The site on this FAS1-like dehydratase domain-containing protein from Pseudomonadota posed a two-part chemical problem. An exposed strand edge offered backbone groups in need of hydrogen-bond partners, while the helices beside it presented aromatic and aliphatic side chains, bordered by charged and polar ones. A 90-residue minibinder had to accommodate both surfaces at once.

Target sequence: MNATPTPAELSDAEVERFLAGMVGPAGRPERMAIEAGAARRMALALDNHDPVHYDREVALSRGYRGVVAPWPLLWLVYFTCNDPDVHHDFPFGKALVHGQDGYEFFEPMIVGDVVTMRMEIVEARLKHGKSGRLGQIVERRSFVNQYGQLCANLTTTLFRR

Starting binder: AYKIEVDFLDFFEFDFRAKDDFPDDVADVLLFIALIRVSKEDPLDLLDKIESVEVERDDNRVTYTATIGGKTLELEVDEDDDEITATIKA

Predicted complex (target, then binder):
Amino acid sequence: MNATPTPAELSDAEVERFLAGMVGPAGRPERMAIEAGAARRMALALDNHDPVHYDREVALSRGYRGVVAPWPLLWLVYFTCNDPDVHHDFPFGKALVHGQDGYEFFEPMIVGDVVTMRMEIVEARLKHGKSGRLGQIVERRSFVNQYGQLCANLTTTLFRR
Amino acid sequence: AYKIEVDFLDFFEFDFRAKDDFPDDVADVLLFIALIRVSKEDPLDLLDKIESVEVERDDNRVTYTATIGGKTLELEVDEDDDEITATIKA
């Protein structure tokens, strides 16, 4: 039987080697088309009336390729594309604590774009808390349009035990 | 490039830095996050549950007042020199 050892059976060095091995691309890339209706609905719901999110001619006059999806739409792309099974082989238990989100915004998402989300684990480290050992995992999701331009990064810090 | 960091350990406290100009739709990301946390709604259903959103703008402050599921929250986004901070009252 090749069962994964429990966290209590592993030394700190063994845990850290496993965590270091997790670093890198993870999960399955997925994509979502940016639709005008979704962009309009998001902007209206959050009381954003900037015509750049509604009117193509205004958006073009401001130098954009088309109607600009408001940045909160990134969460629809996230929830459409996210792979919940990426931590399947994690050596700690099933507890998960969210610590921090970080956003970086670059090229706007334009209505008609197809945005691909890719995920990687950029850091996985052993921490010692009051209740015992924790796995700190930093996940970074990139959002890239069909031209290869980076639109955004979402960095999430999680703690597992 | 615009950068936002959200620290969930103390809830309702956002610490981030941005360039001098900060587009309204980036600030709207902070409102969306606040709505998720206050309402506990599924993000895919959130837009249908928002009852009202009002925005007040000053030279260096934007105040969002939103109602969702009978709950009211206020998000203040303050710009002070090189920093933008956000405070949530719910």

All structures were modeled complexes of target and binder, and all binding outcomes were predictions drawn from them rather than measurements. At the start, the binder's first strand paired with the target strand from G99 to F105, and its two helices lay against the target's helical surface. Every mutation was in the binder, and each candidate was built on the best design so far, the incumbent.

## Candidate 1: I4L+F8Y+I84S

In the first strand, I4 paired with the backbone of target Y103 and packed against Y103 and F105. F8 paired with target G99 and lay along G99, Q100 and D101. I84, in the sixth strand, had no persistent contact.

The variant's predicted interaction gained strength over the starting design, and it became the incumbent. Y8 kept the old contacts, reached target H98 and added a hydrogen bond to D101. L4 stayed paired with Y103 but left F105, and S84 remained out of contact. Tyrosine's hydroxyl plausibly suited this polar stretch, though no mutation was isolated.

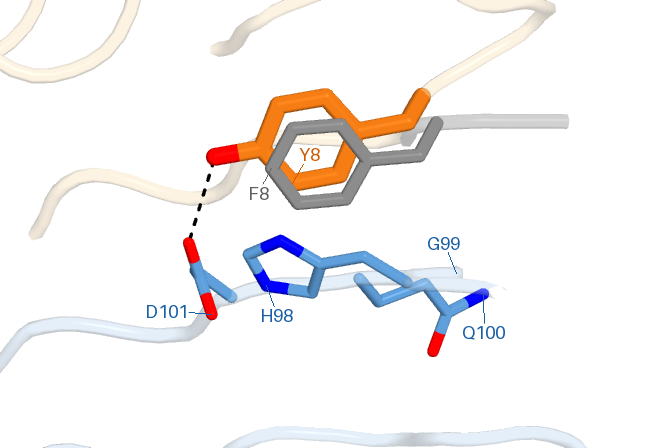
F8Y beside target H98, G99, Q100 and D101, with the old side chain gray, the new one orange and target residues blue. Throughout, dashed lines are the polar contacts of just the one model drawn; the discussion ignores those that don't recur across predictions.

## Candidate 2: L4F+D25Y+P43M

L4 lay against target Y103. D25, in the first helix, packed against target H53, P70 and W71 and hydrogen-bonded to the W71 backbone. P43, in the second helix, touched target F79.

This binder was a much weaker predicted hit than the incumbent. F4 preserved its contacts and M43 added target L76, but Y25 retained only packing on W71. Binder V26 also lost target W71 and F105. A large ring replacing the small carboxylate may have displaced the helix, although the other mutations could have contributed.

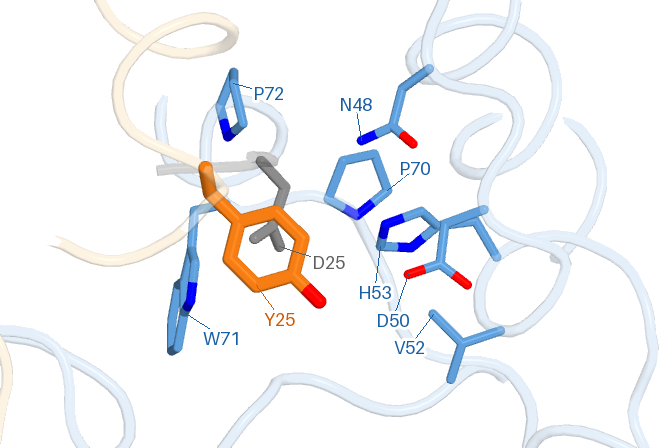
D25Y with target N48, H53, P70, W71 and P72.

## Candidate 3: V53I

V53, in the third strand, rested against target L46 and D47. With V53I, the binder was expected to track the incumbent closely, and the mutation was not kept. I53 touched only L46, suggesting that the extra carbon was tolerated but found nothing useful to fill.

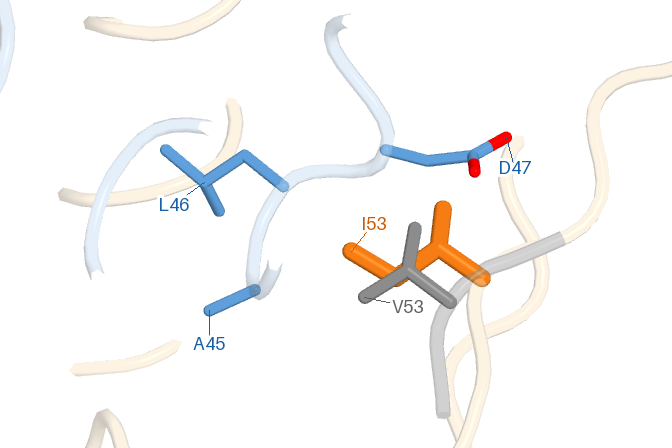
V53I with target A45, L46 and D47.

## Candidate 4: Y2F+E5D+L35E

In the first strand, Y2 paired with and packed against target F105, while E5 grazed target D101. L35, in the first helix, only brushed target L46.

Applied to the incumbent, these mutations strongly disfavored predicted binding. No reliable placement of the binder emerged, so new contacts could not be assessed. Putting a charge on a hydrophobic helix position with L35E was one possible cause, but this remained conjecture.

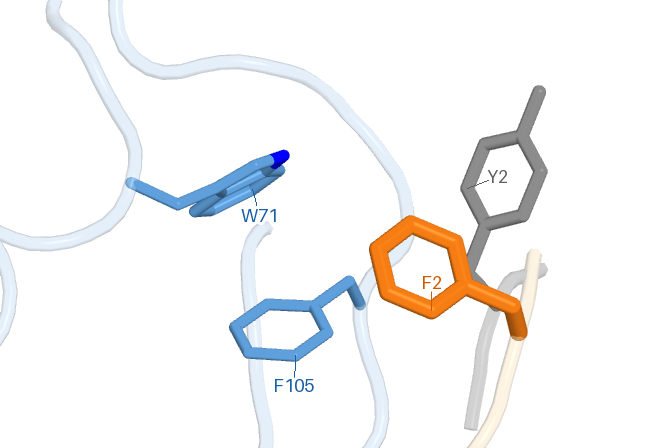
Y2F with target W71 and F105.

## Candidate 5: D7E

D7, in the first strand, hydrogen-bonded to target Q100. Computed affinity was maintained with D7E, and the incumbent stayed. The longer glutamate packed against Q100 without the hydrogen bond, while binder I33 shifted from target W75 to Y103. That particular bond therefore seemed dispensable.

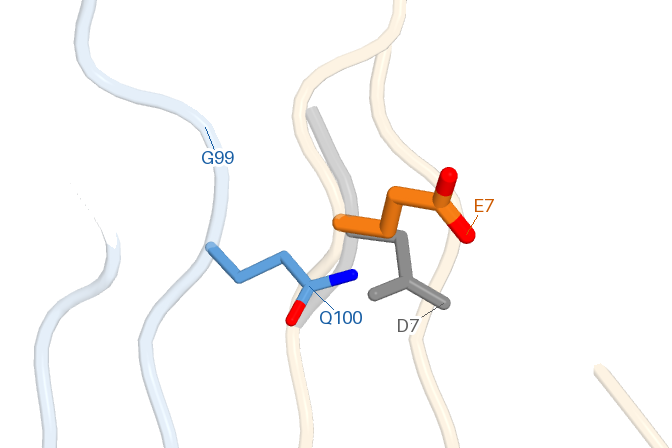
D7E with target G99 and Q100.

## Candidate 6: D7T+D28M+D48W

D7 hydrogen-bonded to target Q100. D28, in the first helix, packed against target L46 and P72 and hydrogen-bonded to N48. D48, in the second helix, formed a salt bridge with target R41.

Predicted binding was flat against the incumbent, which was retained. Those polar interactions gave way to packing: T7 on Q100, M28 on L46 and W48 on R41. New hydrogen bonds linked binder R37 to target H98, and the backbones of binder L47 and I50 to target R41. These gains may have offset the losses.

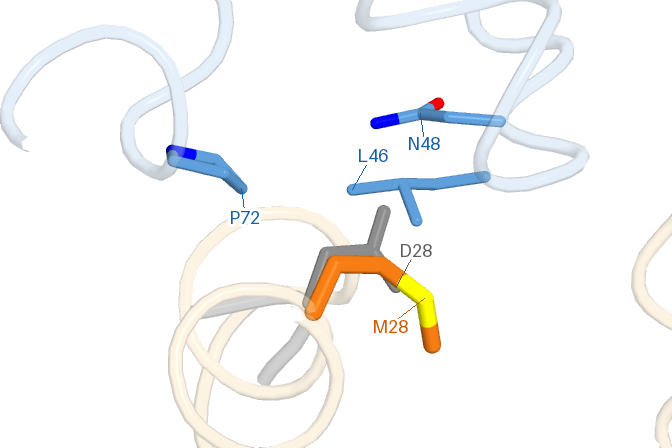
D28M with target L46, N48 and P72.

## Candidate 7: D24S+L31G+V53A

In the first helix, D24 skimmed target N48 and L31 packed against target L46. V53 covered target L46 and D47.

The modeled interaction lost a great deal of strength against the incumbent. S24 made no lasting contact, and G31 and A53 only grazed the target, although binder V55 gained packing and a backbone hydrogen bond with target D47. Stripping hydrophobic cover from L46 was a likely cost, and glycine may also have destabilized the helix.

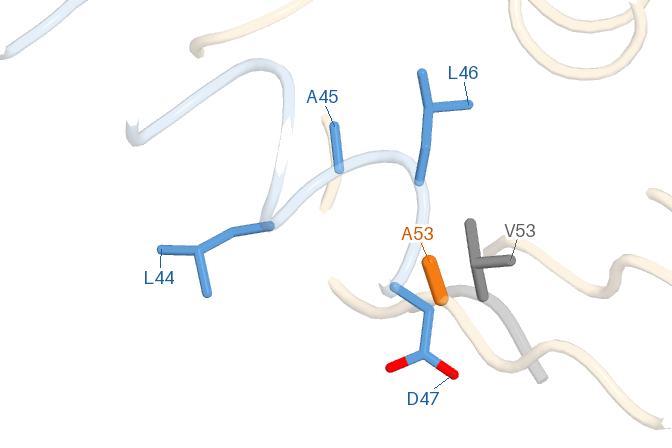
V53A with target L44, A45, L46 and D47.

## Candidate 8: A1P+D25Q+I36M

The terminal A1 touched target F106, and D25 sat against target H53, P70 and W71. I36, in the first helix, packed against target W75 and F79.

The result was a comparable hit in the prediction and did not replace the incumbent. P1 kept F106, and M36 kept only W75. Q25 lost H53 and P70 but preserved packing on W71 and the bond to its backbone, which may have been enough in this combination.

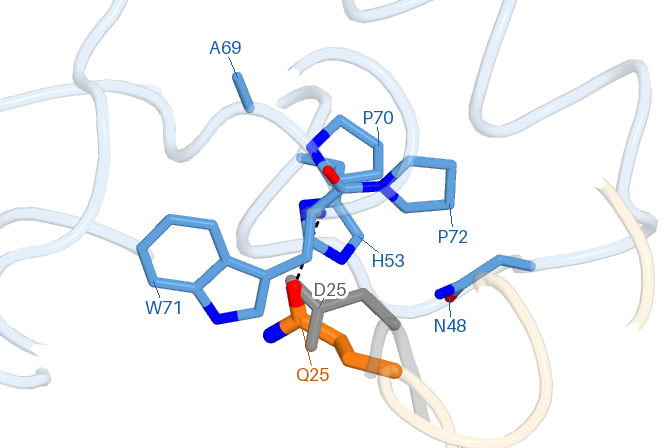
D25Q with target N48, H53, P70, W71 and P72.

## Candidate 9: P43Q

P43 packed against target F79 from the second helix. With P43Q included, the binder was predicted to underperform the incumbent. Q43 still touched F79, but binder V26 lost target W71 and binder I33 lost target W75. Proline's rigid, nonpolar ring may have suited the phenyl group and held the helices in place better than a flexible amide.

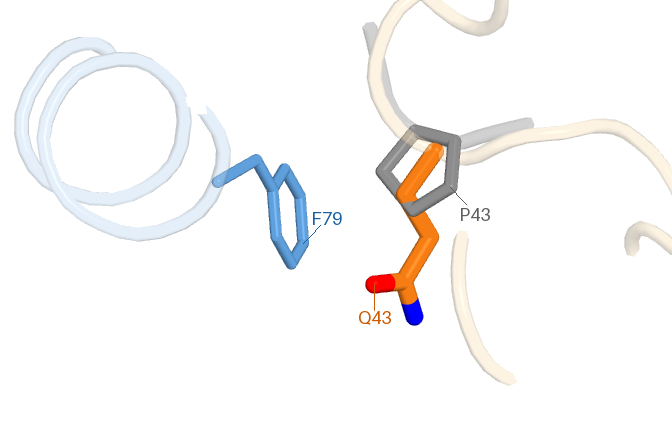
P43Q with target F79.

## Candidate 10: L4M+D7N+I50Y

L4 paired with and packed against target Y103, and D7 hydrogen-bonded to target Q100. I50, in the loop after the second helix, touched target A45.

Together, the mutations heavily disfavored computed binding. M4 and N7 preserved the old interactions, and Y50 extended to target L46. Meanwhile, binder F32 lost L46, and binder I33 traded target W75 for Y103. The tyrosine may have crowded the helix's packing, but the contacts did not clearly explain so large a drop.

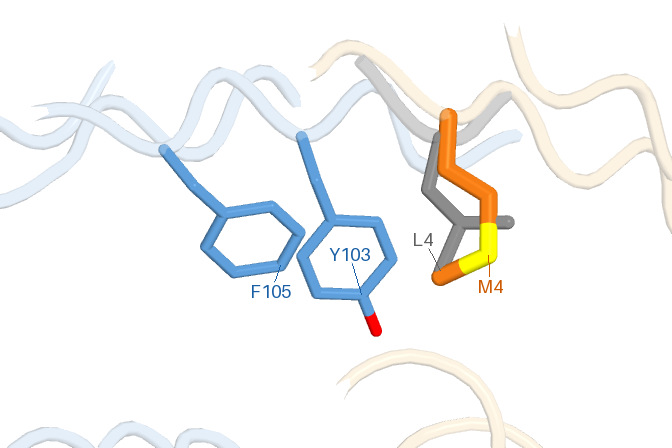
L4M with target Y103 and F105.

## Candidate 11: L47M

Binder L47, in the second helix, packed against target R41 and M42. Predicted affinity improved with L47M, and this candidate became the incumbent, carrying I4L+F8Y+I84S along. M47 kept the old partners and also reached target A38. Its longer, unbranched side chain probably followed the target helix more closely while staying nonpolar.

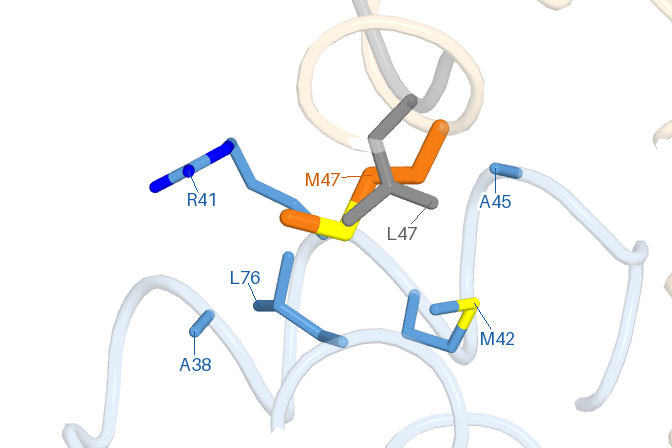
L47M with target A38, R41, M42, A45 and L76.

## Candidate 12: A1P+K3E+D25N

A1 touched target F106, and K3, in the first strand, formed a salt bridge with target E104. D25 contacted target H53, P70 and W71.

Modeled binding was down against the incumbent. P1 still touched F106, but E3 put a negative charge beside E104, and N25 retained only packing on W71. Charge repulsion and the lost hydrogen bond to the W71 backbone were both plausible causes.

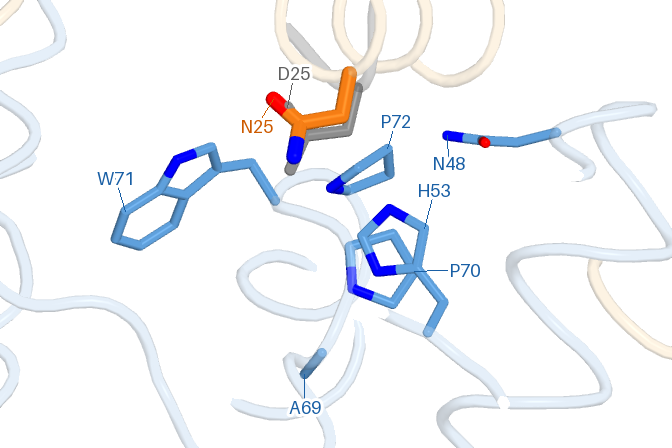
D25N with target N48, H53, P70, W71 and P72.

## Candidate 13: V6H

V6, within the first strand, formed a backbone hydrogen bond with target D101. The V6H variant's predicted interaction lost considerable strength against the incumbent. H6 held no stable contact with the target, even through its backbone. Valine favors strand geometry, and the larger, polar imidazole probably could not fit while preserving the pairing.

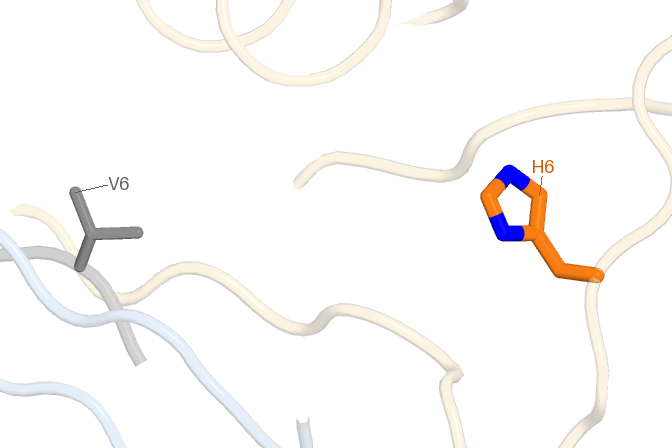
V6H, with the previous binder superimposed on the new model and no target residue near enough to be drawn.

## Candidate 14: Y2T+R17K+L44E

Y2 paired with and packed against target F105. R17, in the second strand, had no persistent contact. Binder L44, in the second helix, packed against target F79.

This binder was a far weaker computed hit than the incumbent. T2 kept its F105 interactions and K17 stayed out of contact, but E44 left F79 and only grazed target R41 and L76. Binder I36 also lost F79, and M47 lost target A38. A carboxylate in this hydrophobic patch was the likeliest problem, though it was not tested alone.

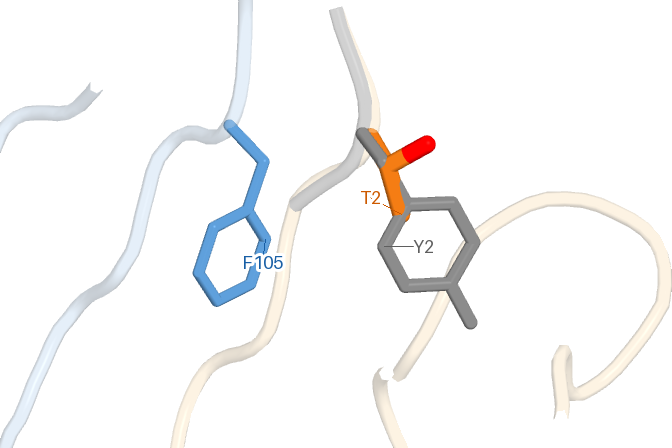
Y2T with target F105.

## Candidate 15: A1P+D25Q+L30A

A1 touched target F106, and D25 lay against target H53, P70 and W71. L30, in the first helix, had no regular target contact.

With these mutations, the binder was expected to fall short of the incumbent. P1 kept F106, Q25 packed against and hydrogen-bonded to W71, and A30 remained out of contact. Binder V26 lost target F105. Since A1P+D25Q had appeared in the neutral candidate 8, L30A may have weakened the binder's own packing, although the two backgrounds also differed at positions 36 and 47.

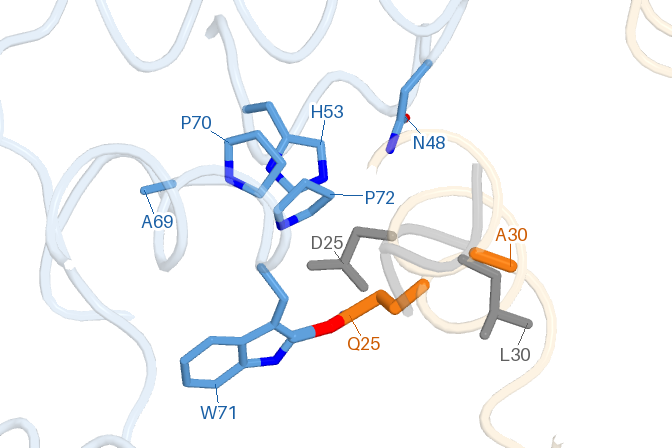
D25Q and L30A with target N48, H53, P70, W71 and P72.

## Candidate 16: D28L

D28 packed against target L46 and P72 and hydrogen-bonded to target N48. Applied to the incumbent, D28L disfavored predicted binding. L28 touched L46 and N48 but lost P72 and the hydrogen bond, while binder D25 lost target H53 and binder L31 lost L46. The branched side chain probably fitted this polar rim less well. Methionine had given up the same bond in candidate 6 without a net penalty, perhaps helped by its flexibility or the accompanying mutations.

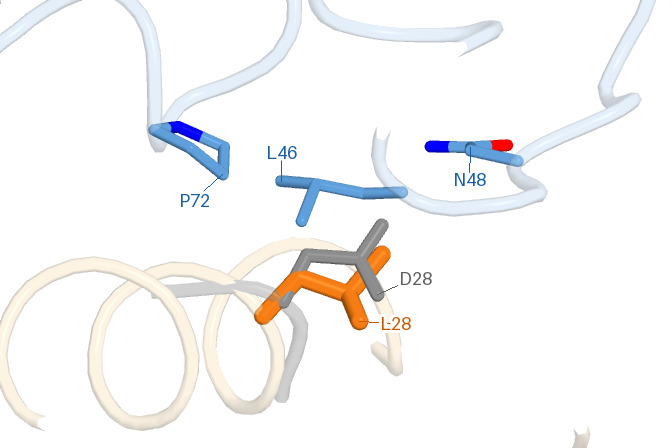
D28L with target L46, N48 and P72.

## Candidate 17: A1L+P43A+M47Q

A1 touched target F106, P43 touched target F79, and M47 lay along target A38, R41 and M42.

Computed affinity worsened relative to the incumbent. L1 added target E104 and A43 still touched F79, but Q47 retained only M42. Glutamine, similar in length to methionine, probably lacked the hydrophobicity this surface called for. Removing the proline may have added to the cost.

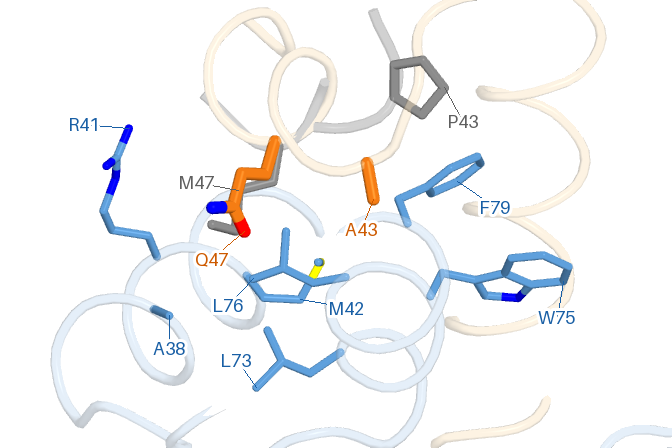
M47Q and P43A with target A38, R41, M42, W75 and F79.

## The design and the site

The best design was candidate 11, carrying I4L+F8Y+L47M+I84S. Its modeled interface was confident, and it was predicted to bind far better than the start.

Final binder: AYKLEVDYLDFFEFDFRAKDDFPDDVADVLLFIALIRVSKEDPLDLMDKIESVEVERDDNRVTYTATIGGKTLELEVDEDDDESTATIKA

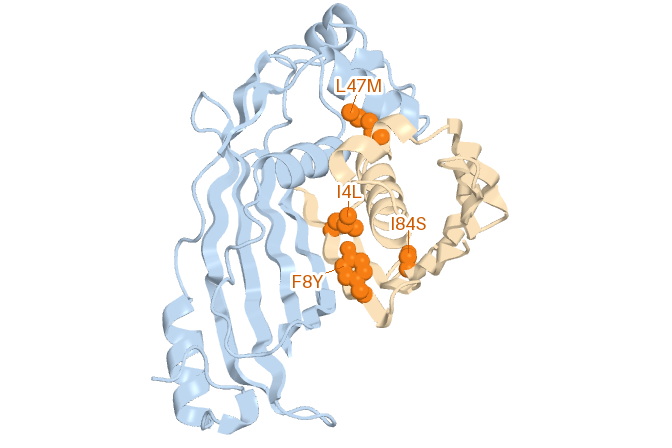
The whole final complex, with the target pale blue, the binder pale orange and side chains that differ from the start as orange spheres.

Along the target's strand edge, the predictions favored continuous backbone pairing from binder Y2, L4, V6 and Y8 to target F105, Y103, D101 and G99. Valine suited position 6 far better than histidine. An aromatic residue able to hydrogen-bond at position 8 and a positive charge at position 3, facing target E104, appeared helpful, though neither was tested alone. Position 7 was more tolerant.

Across the target's helices, they favored hydrophobic cover. Binder V26, V29, F32, I33 and I36 lay on the surface around target W71, P72 and W75, with L31 and V53 over target L46 and P43 and L44 on target F79. The clearest individual gain came from the long, nonpolar M47 against target A38, R41 and M42. At the rim, no replacement improved on the small, polar D25 and D28, which hydrogen-bonded to the target's W71 backbone and N48.

The predictions argued against glutamine at binder position 43 and leucine at 28. Less certainly, because these came in combinations, they also disfavored bulky rings at 25 and 50, shrinking 30, 31 or 53, acidic residues at 3, 35 or 44, and a polar side chain at 47.